Designing a minibinder against a YbaB/EbfC family protein

The target, a YbaB/EbfC DNA-binding family protein from Micromonosporaceae: MGELETTVEERLGTVTELRHALGALSVAASNADRSVTVRVDVNGRVAGLSLTPEAVERGHECLAEEIMHVMWAGQWQVTAQVERVVHDALSEDPELAGAIRRAYDVADPL

The starting design, an 80-residue minibinder: MSKKKIFSRDLAFLLAIILFLSDKYKNKKFYKLAKILREKGYDEAKKYAKKEMEENKDNEEIAPAFKFMIKLLEQIKKEE

The site on the target includes a helix that mixes nonpolar V8, L12 and V15 with charged E5, E9, R11 and R19, a second helical stretch bearing L96, I100 and Y104, and nearby loops. The binder meets it mainly with helices 1 and 4. All structures and outcomes here are computed by a structural model, and none has been checked by experiment. Each trial mutates the binder and is compared with the working design, the best one so far.

The binder's F13, in helix 1, rests against the target's V15, R19, I100 and Y104. What does F13L do? It underperforms badly in silico, and the model cannot place the binder reliably. Leucine is still nonpolar but smaller, and may fill the space between the target's helices less well in this design.

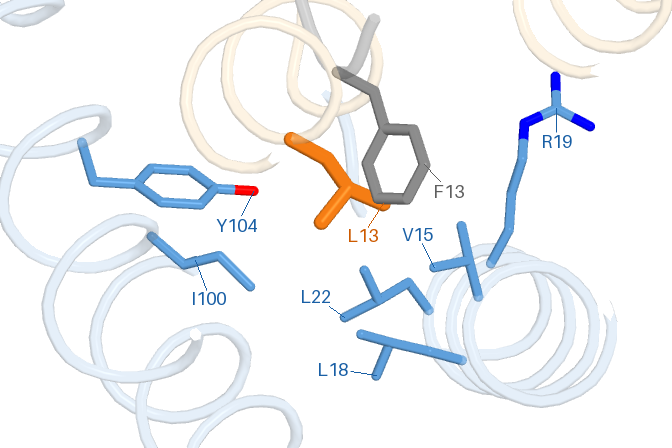
F13L near the target's V15, R19, I100 and Y104, with the old side chain gray, the new one orange and target residues blue. Here and below, any dashes link polar atoms that lie close in one sampled model; a bond that most other predictions lack is treated as absent in the text.

Further along helix 1, the binder's F20 lies against the target's E95 and L96. How does F20L fare? By the model, it is far less likely to bind. No dependable pose emerges, so the contacts cannot show why leucine suits this spot poorly.

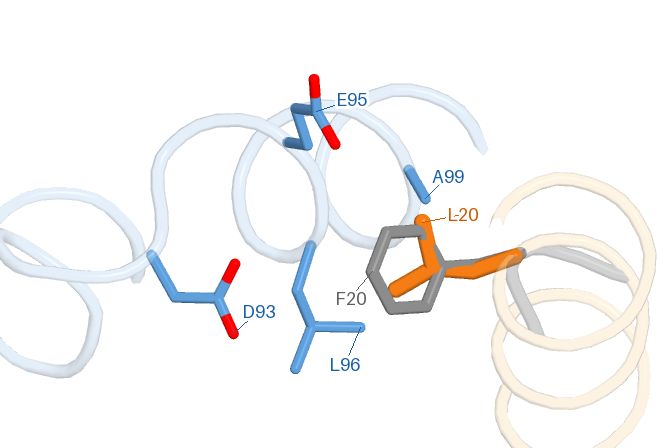
F20L beside the target's D93, E95, L96 and A99.

In helix 4, the binder's E79 forms a salt bridge with the target's R19 and a hydrogen bond with its H20. What follows from E79Y? The variant underperforms by a wide margin in silico, with no settled placement. Tyrosine has no negative charge, so losing the salt bridge is a plausible cause.

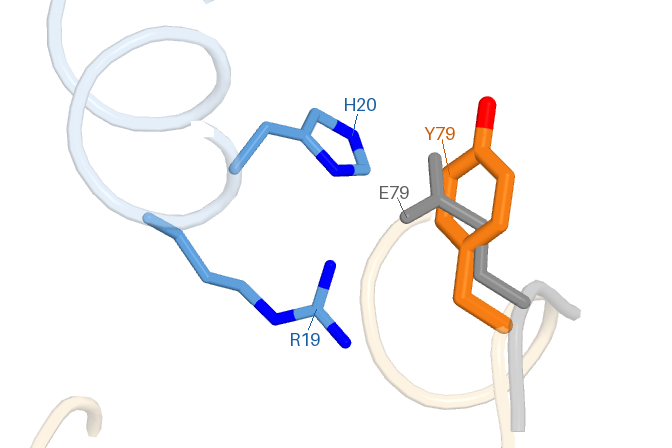
E79Y with the target's R19 and H20.

The binder's K5 sits in a loop and makes no lasting contact with the target. What is the effect of K5M? The model finds binding much less likely and the pose uncertain. Interface contacts do not explain this result.

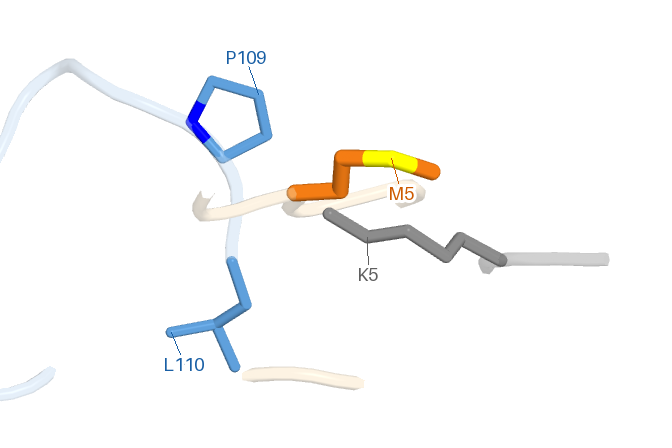
K5M and the target's P109 and L110.

What about F13L/E60Y/F68H/E79Q? Besides F13 and E79, this alters the binder's E60, which grazes the target's L4, and F68, which covers the target's R11, L12 and V15. The combination heavily underperforms in silico and has no reliable pose. Weaker nonpolar packing and a lost charge could both contribute, but their effects cannot be separated.

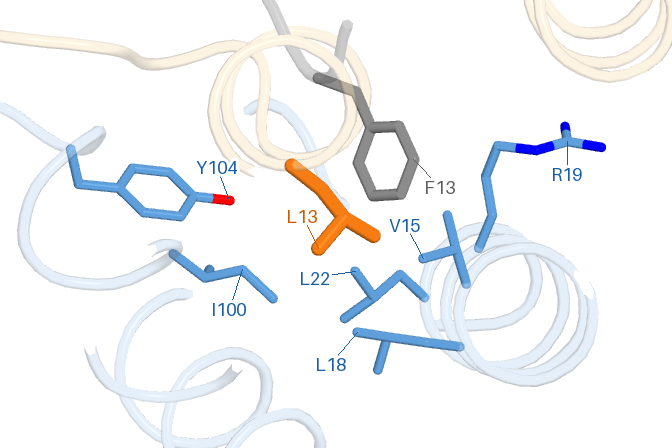
F13L among the target's V15, R19, I100 and Y104.

The binder's K24, in helix 1, lies close to another positive charge, the target's R11. How does K24E compare? It is far less likely to bind, by the model, which finds no trustworthy arrangement. Simple charge pairing would favor glutamate here, so this contact does not account for the outcome.

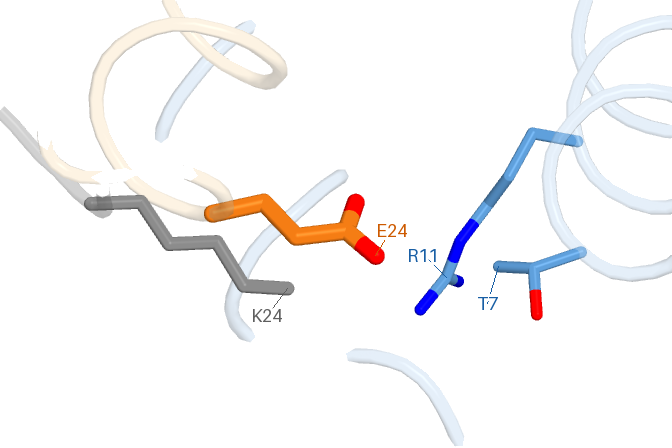
K24E near the target's T7 and R11.

The binder's K67, in helix 4, makes a salt bridge with the target's E5. What happens with K67W? It performs about the same in silico and is not kept. The tryptophan leans on the target's V8 and E9, and the binder's F68 also reaches V8, while its K71 loses the salt bridge to E9. New packing seems to offset the lost charge pairs.

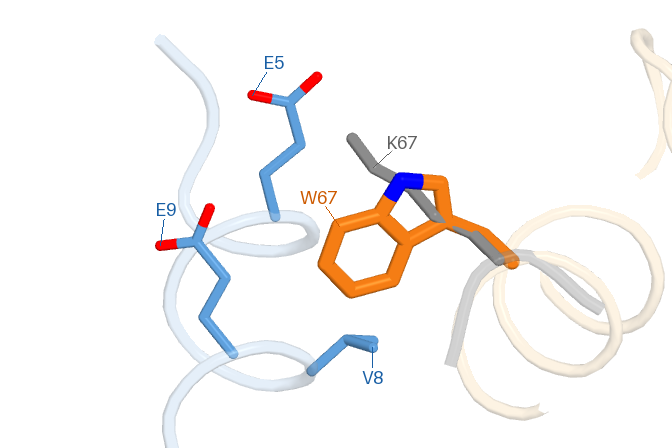
K67W with the target's E5, V8 and E9.

Back at the binder's F20, which touches the target's E95 and L96, what does F20Y do? It outperforms the starting design in silico and becomes the working design. The ring keeps its contacts, and the added hydroxyl forms a hydrogen bond with the target's D93. That bond is the likely source of the gain.

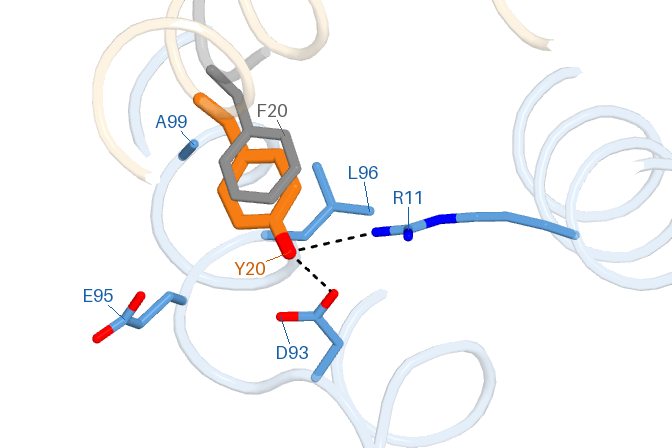
F20Y beside the target's D93, E95 and L96.

The binder's loop residue R9 hydrogen-bonds to the target's N43 and rests on its Y104. F13 lies between the target's helices, E60 brushes the target's L4, and K67 pairs with the target's E5. How does R9K/F13L/E60K/K67L fare? By the model, it is about as likely to bind as the working design, which stays.

On the binder, K9 and K60 make only glancing contact and L67 meets the target's V8. L13 keeps the target's R19, I100 and Y104 but loses V15 and L18. The binder's D10 gains packing against the target's R19, while its I17 leaves I100. The cost of F13L thus appears to depend on the surrounding sequence.

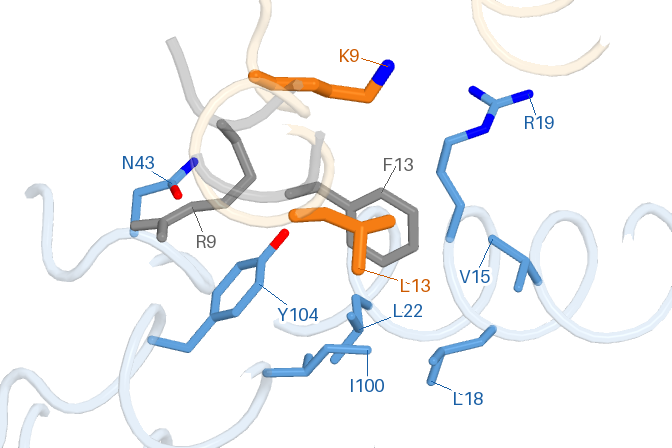
F13L and R9K with the target's V15, R19, N43, I100 and Y104.

The binder's D10, early in helix 1, forms a salt bridge with the target's R19. What comes of D10F? In silico it underperforms sharply, leaving the pose unresolved. A bulky, neutral ring probably cannot replace a small acid next to this arginine.

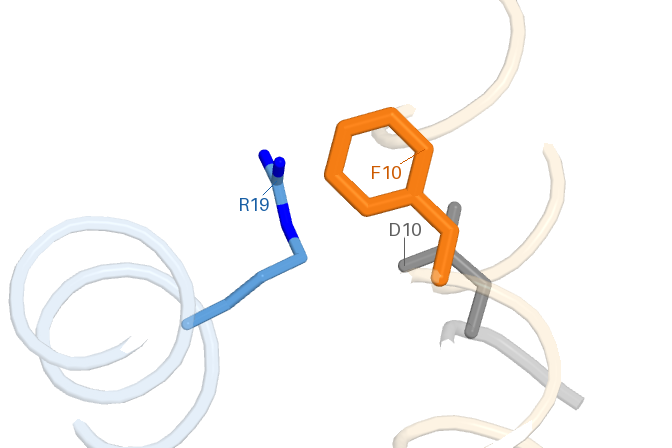
D10F next to the target's R19.

Consider R9F/D10A/E60D/L72M. The binder's R9 touches the target's N43 and Y104, D10 pairs with its R19, E60 skims its L4, and L72, in helix 4, sits against its L12 and V15. What is the result? Binding is much less likely, by the model, and no firm placement appears. Losing the D10 charge again may matter, though any of the mutations could contribute.

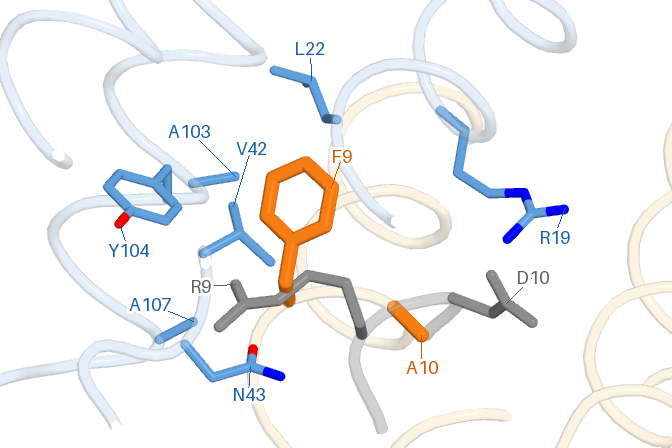
R9F and D10A near the target's R19, N43 and Y104.

The binder's A16, in helix 1, touches the target's I100, and its P64, in helix 4, touches the target's L4. Its R9 and Y20 hydrogen-bond to the target's N43 and D93, respectively. What does R9K/A16G/Y20D/P64S do? It outperforms the working design in silico and replaces it.

The binder's K9 makes a backbone hydrogen bond with the target's N43, while G16 and S64 touch the target only lightly. D20 lies against the target's L96 and A99 and hydrogen-bonds to the L96 backbone, despite the like charge of nearby E95. The binder's D10, A12 and I17 gain packing with the target's R19, Y104 and V15, respectively. Smaller side chains may let helix 1 settle closer, but no single mutation can be credited. Position 20 evidently need not be aromatic.

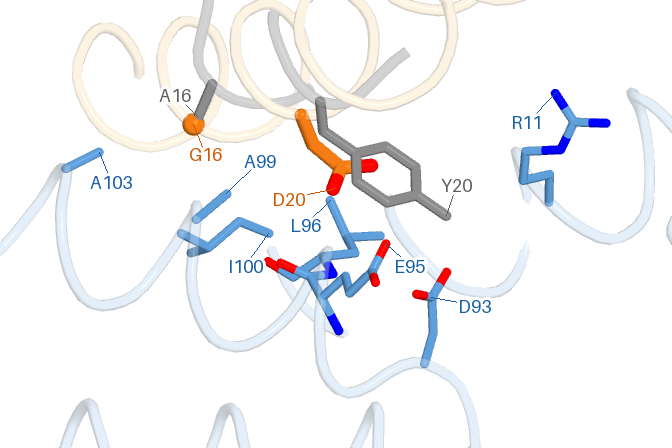
Y20D and A16G with the target's E95, L96, A99 and I100.

How about L11K/F13Y/L72F/E79Y? The binder's L11, in helix 1, has no steady partner, and F13 now also reaches the target's L22. L72 contacts the target's L12 and V15, and E79 pairs with its R19. This set underperforms severely in silico, without a credible pose. Crowding at the nonpolar positions is possible, and E79Y has already fared poorly alone.

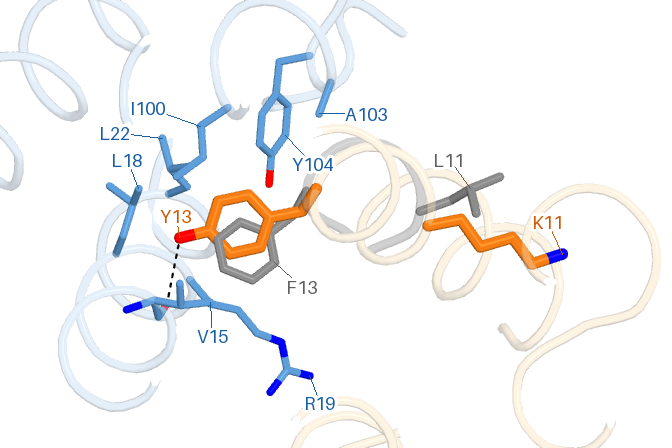
F13Y and L11K with the target's V15, L18, L22, I100 and Y104.

The binder's F68, in helix 4, now spans the target's V8, R11, L12 and V15. What is the effect of F68R? By the model, the variant is far less likely to bind, and its position is uncertain. Arginine would bring a charge onto a largely nonpolar patch, close to the target's positive R11.

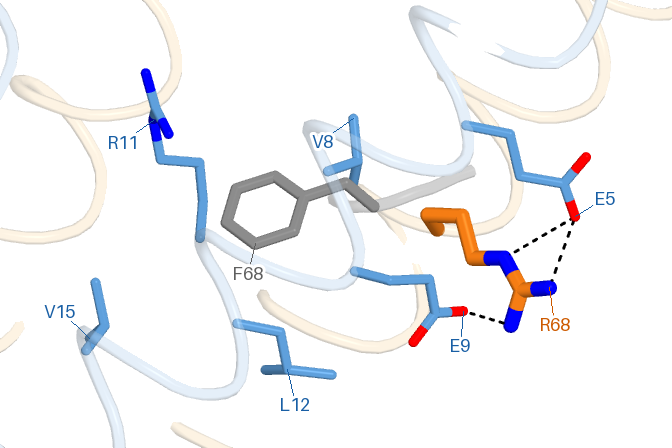
F68R among the target's V8, R11, L12 and V15.

The binder's I76, also in helix 4, rests against the target's R19. How does I76Q fare? It underperforms greatly in silico, with no clear docking arrangement. Polar glutamine may be a poorer partner for the hydrocarbon part of the arginine side chain.

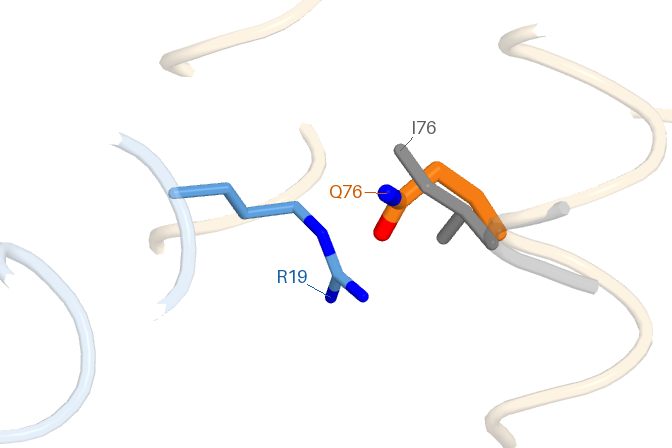
I76Q beside the target's R19.

And I76F, at the same contact with the target's R19? This too is much less likely to bind, by the model, and yields no reliable pose. Phenylalanine is nonpolar, so the pair of results suggests that isoleucine's compact, branched shape matters as well.

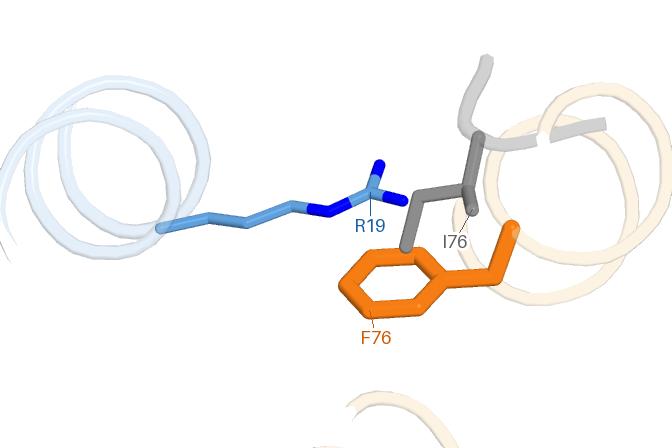
I76F beside the target's R19.

The binder's F13 and F68 cover nonpolar patches, I17 touches the target's V15 and I100, and Q75 hydrogen-bonds to the target's T16. What happens with F13N/I17L/F68Y/Q75D? It underperforms by a large margin in silico, and the model cannot settle its placement. Added polarity at both phenylalanine positions is a reasonable suspect, though this trial isolates nothing.

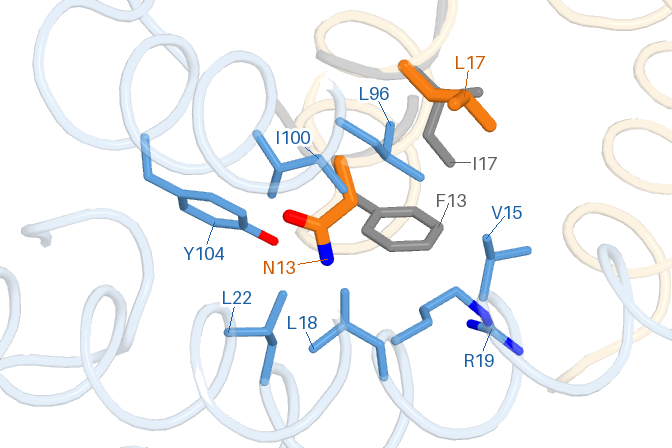
F13N and I17L near the target's V15, L18, L96 and I100.

The binder's A12, near the start of helix 1, lies against the target's A103 and Y104. What does A12P do? By the model it is more likely to bind, and it becomes the working design. Proline keeps those contacts and adds the target's N43. The binder's L15 now meets the target's P109, and its L19 and R38 meet L110, while D20 loses the target's A99. Proline is often tolerated in a helix's first turn, and here it may steady a position that engages the target's terminal loop.

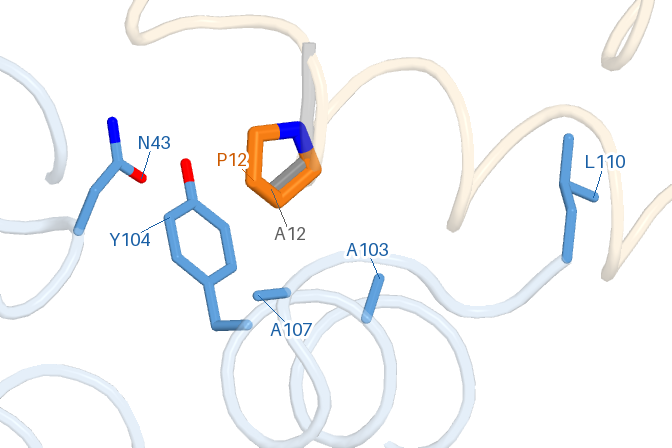
A12P with the target's N43, A103, Y104 and L110.

The best design overall carries R9K/A12P/A16G/F20D/P64S. It far outperforms the starting design in silico, and the model is confident of its interface.

Its sequence is: MSKKKIFSKDLPFLLGIILDLSDKYKNKKFYKLAKILREKGYDEAKKYAKKEMEENKDNEEIASAFKFMIKLLEQIKKEE

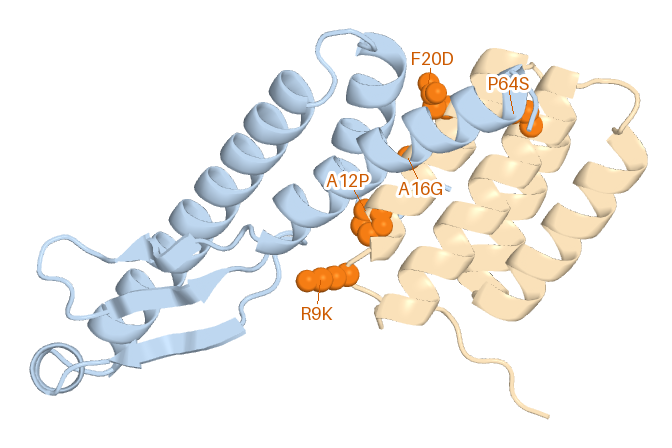
The whole final complex, with the target pale blue, the binder pale orange and side chains that differ from the start as orange spheres.

The predictions favor a nonpolar core, with the binder's F13 and I17 between the target's helices and its F68 and L72 over the target's L12 and V15. Leucine at 13 is tolerated in only one combination. Around the target's R19, they favor acids at binder positions 10 and 79 and isoleucine at 76.

At the edges, the favored design has proline at 12 against the target's N43 and Y104, while binder L15, L19, Y31, A34 and R38 gather around the target's L110, with R38 also pairing with its D108. Position 20 does well with side chains that can hydrogen-bond, and the final D20 forms a salt bridge with the target's R11. Position 67 accepts either lysine or a nonpolar residue.

The predictions argue against polar or charged groups in the core, removing the acids beside the target's R19, and glutamine or phenylalanine at binder position 76. They also disfavor F20L, K5M and K24E, for reasons the contacts do not reveal.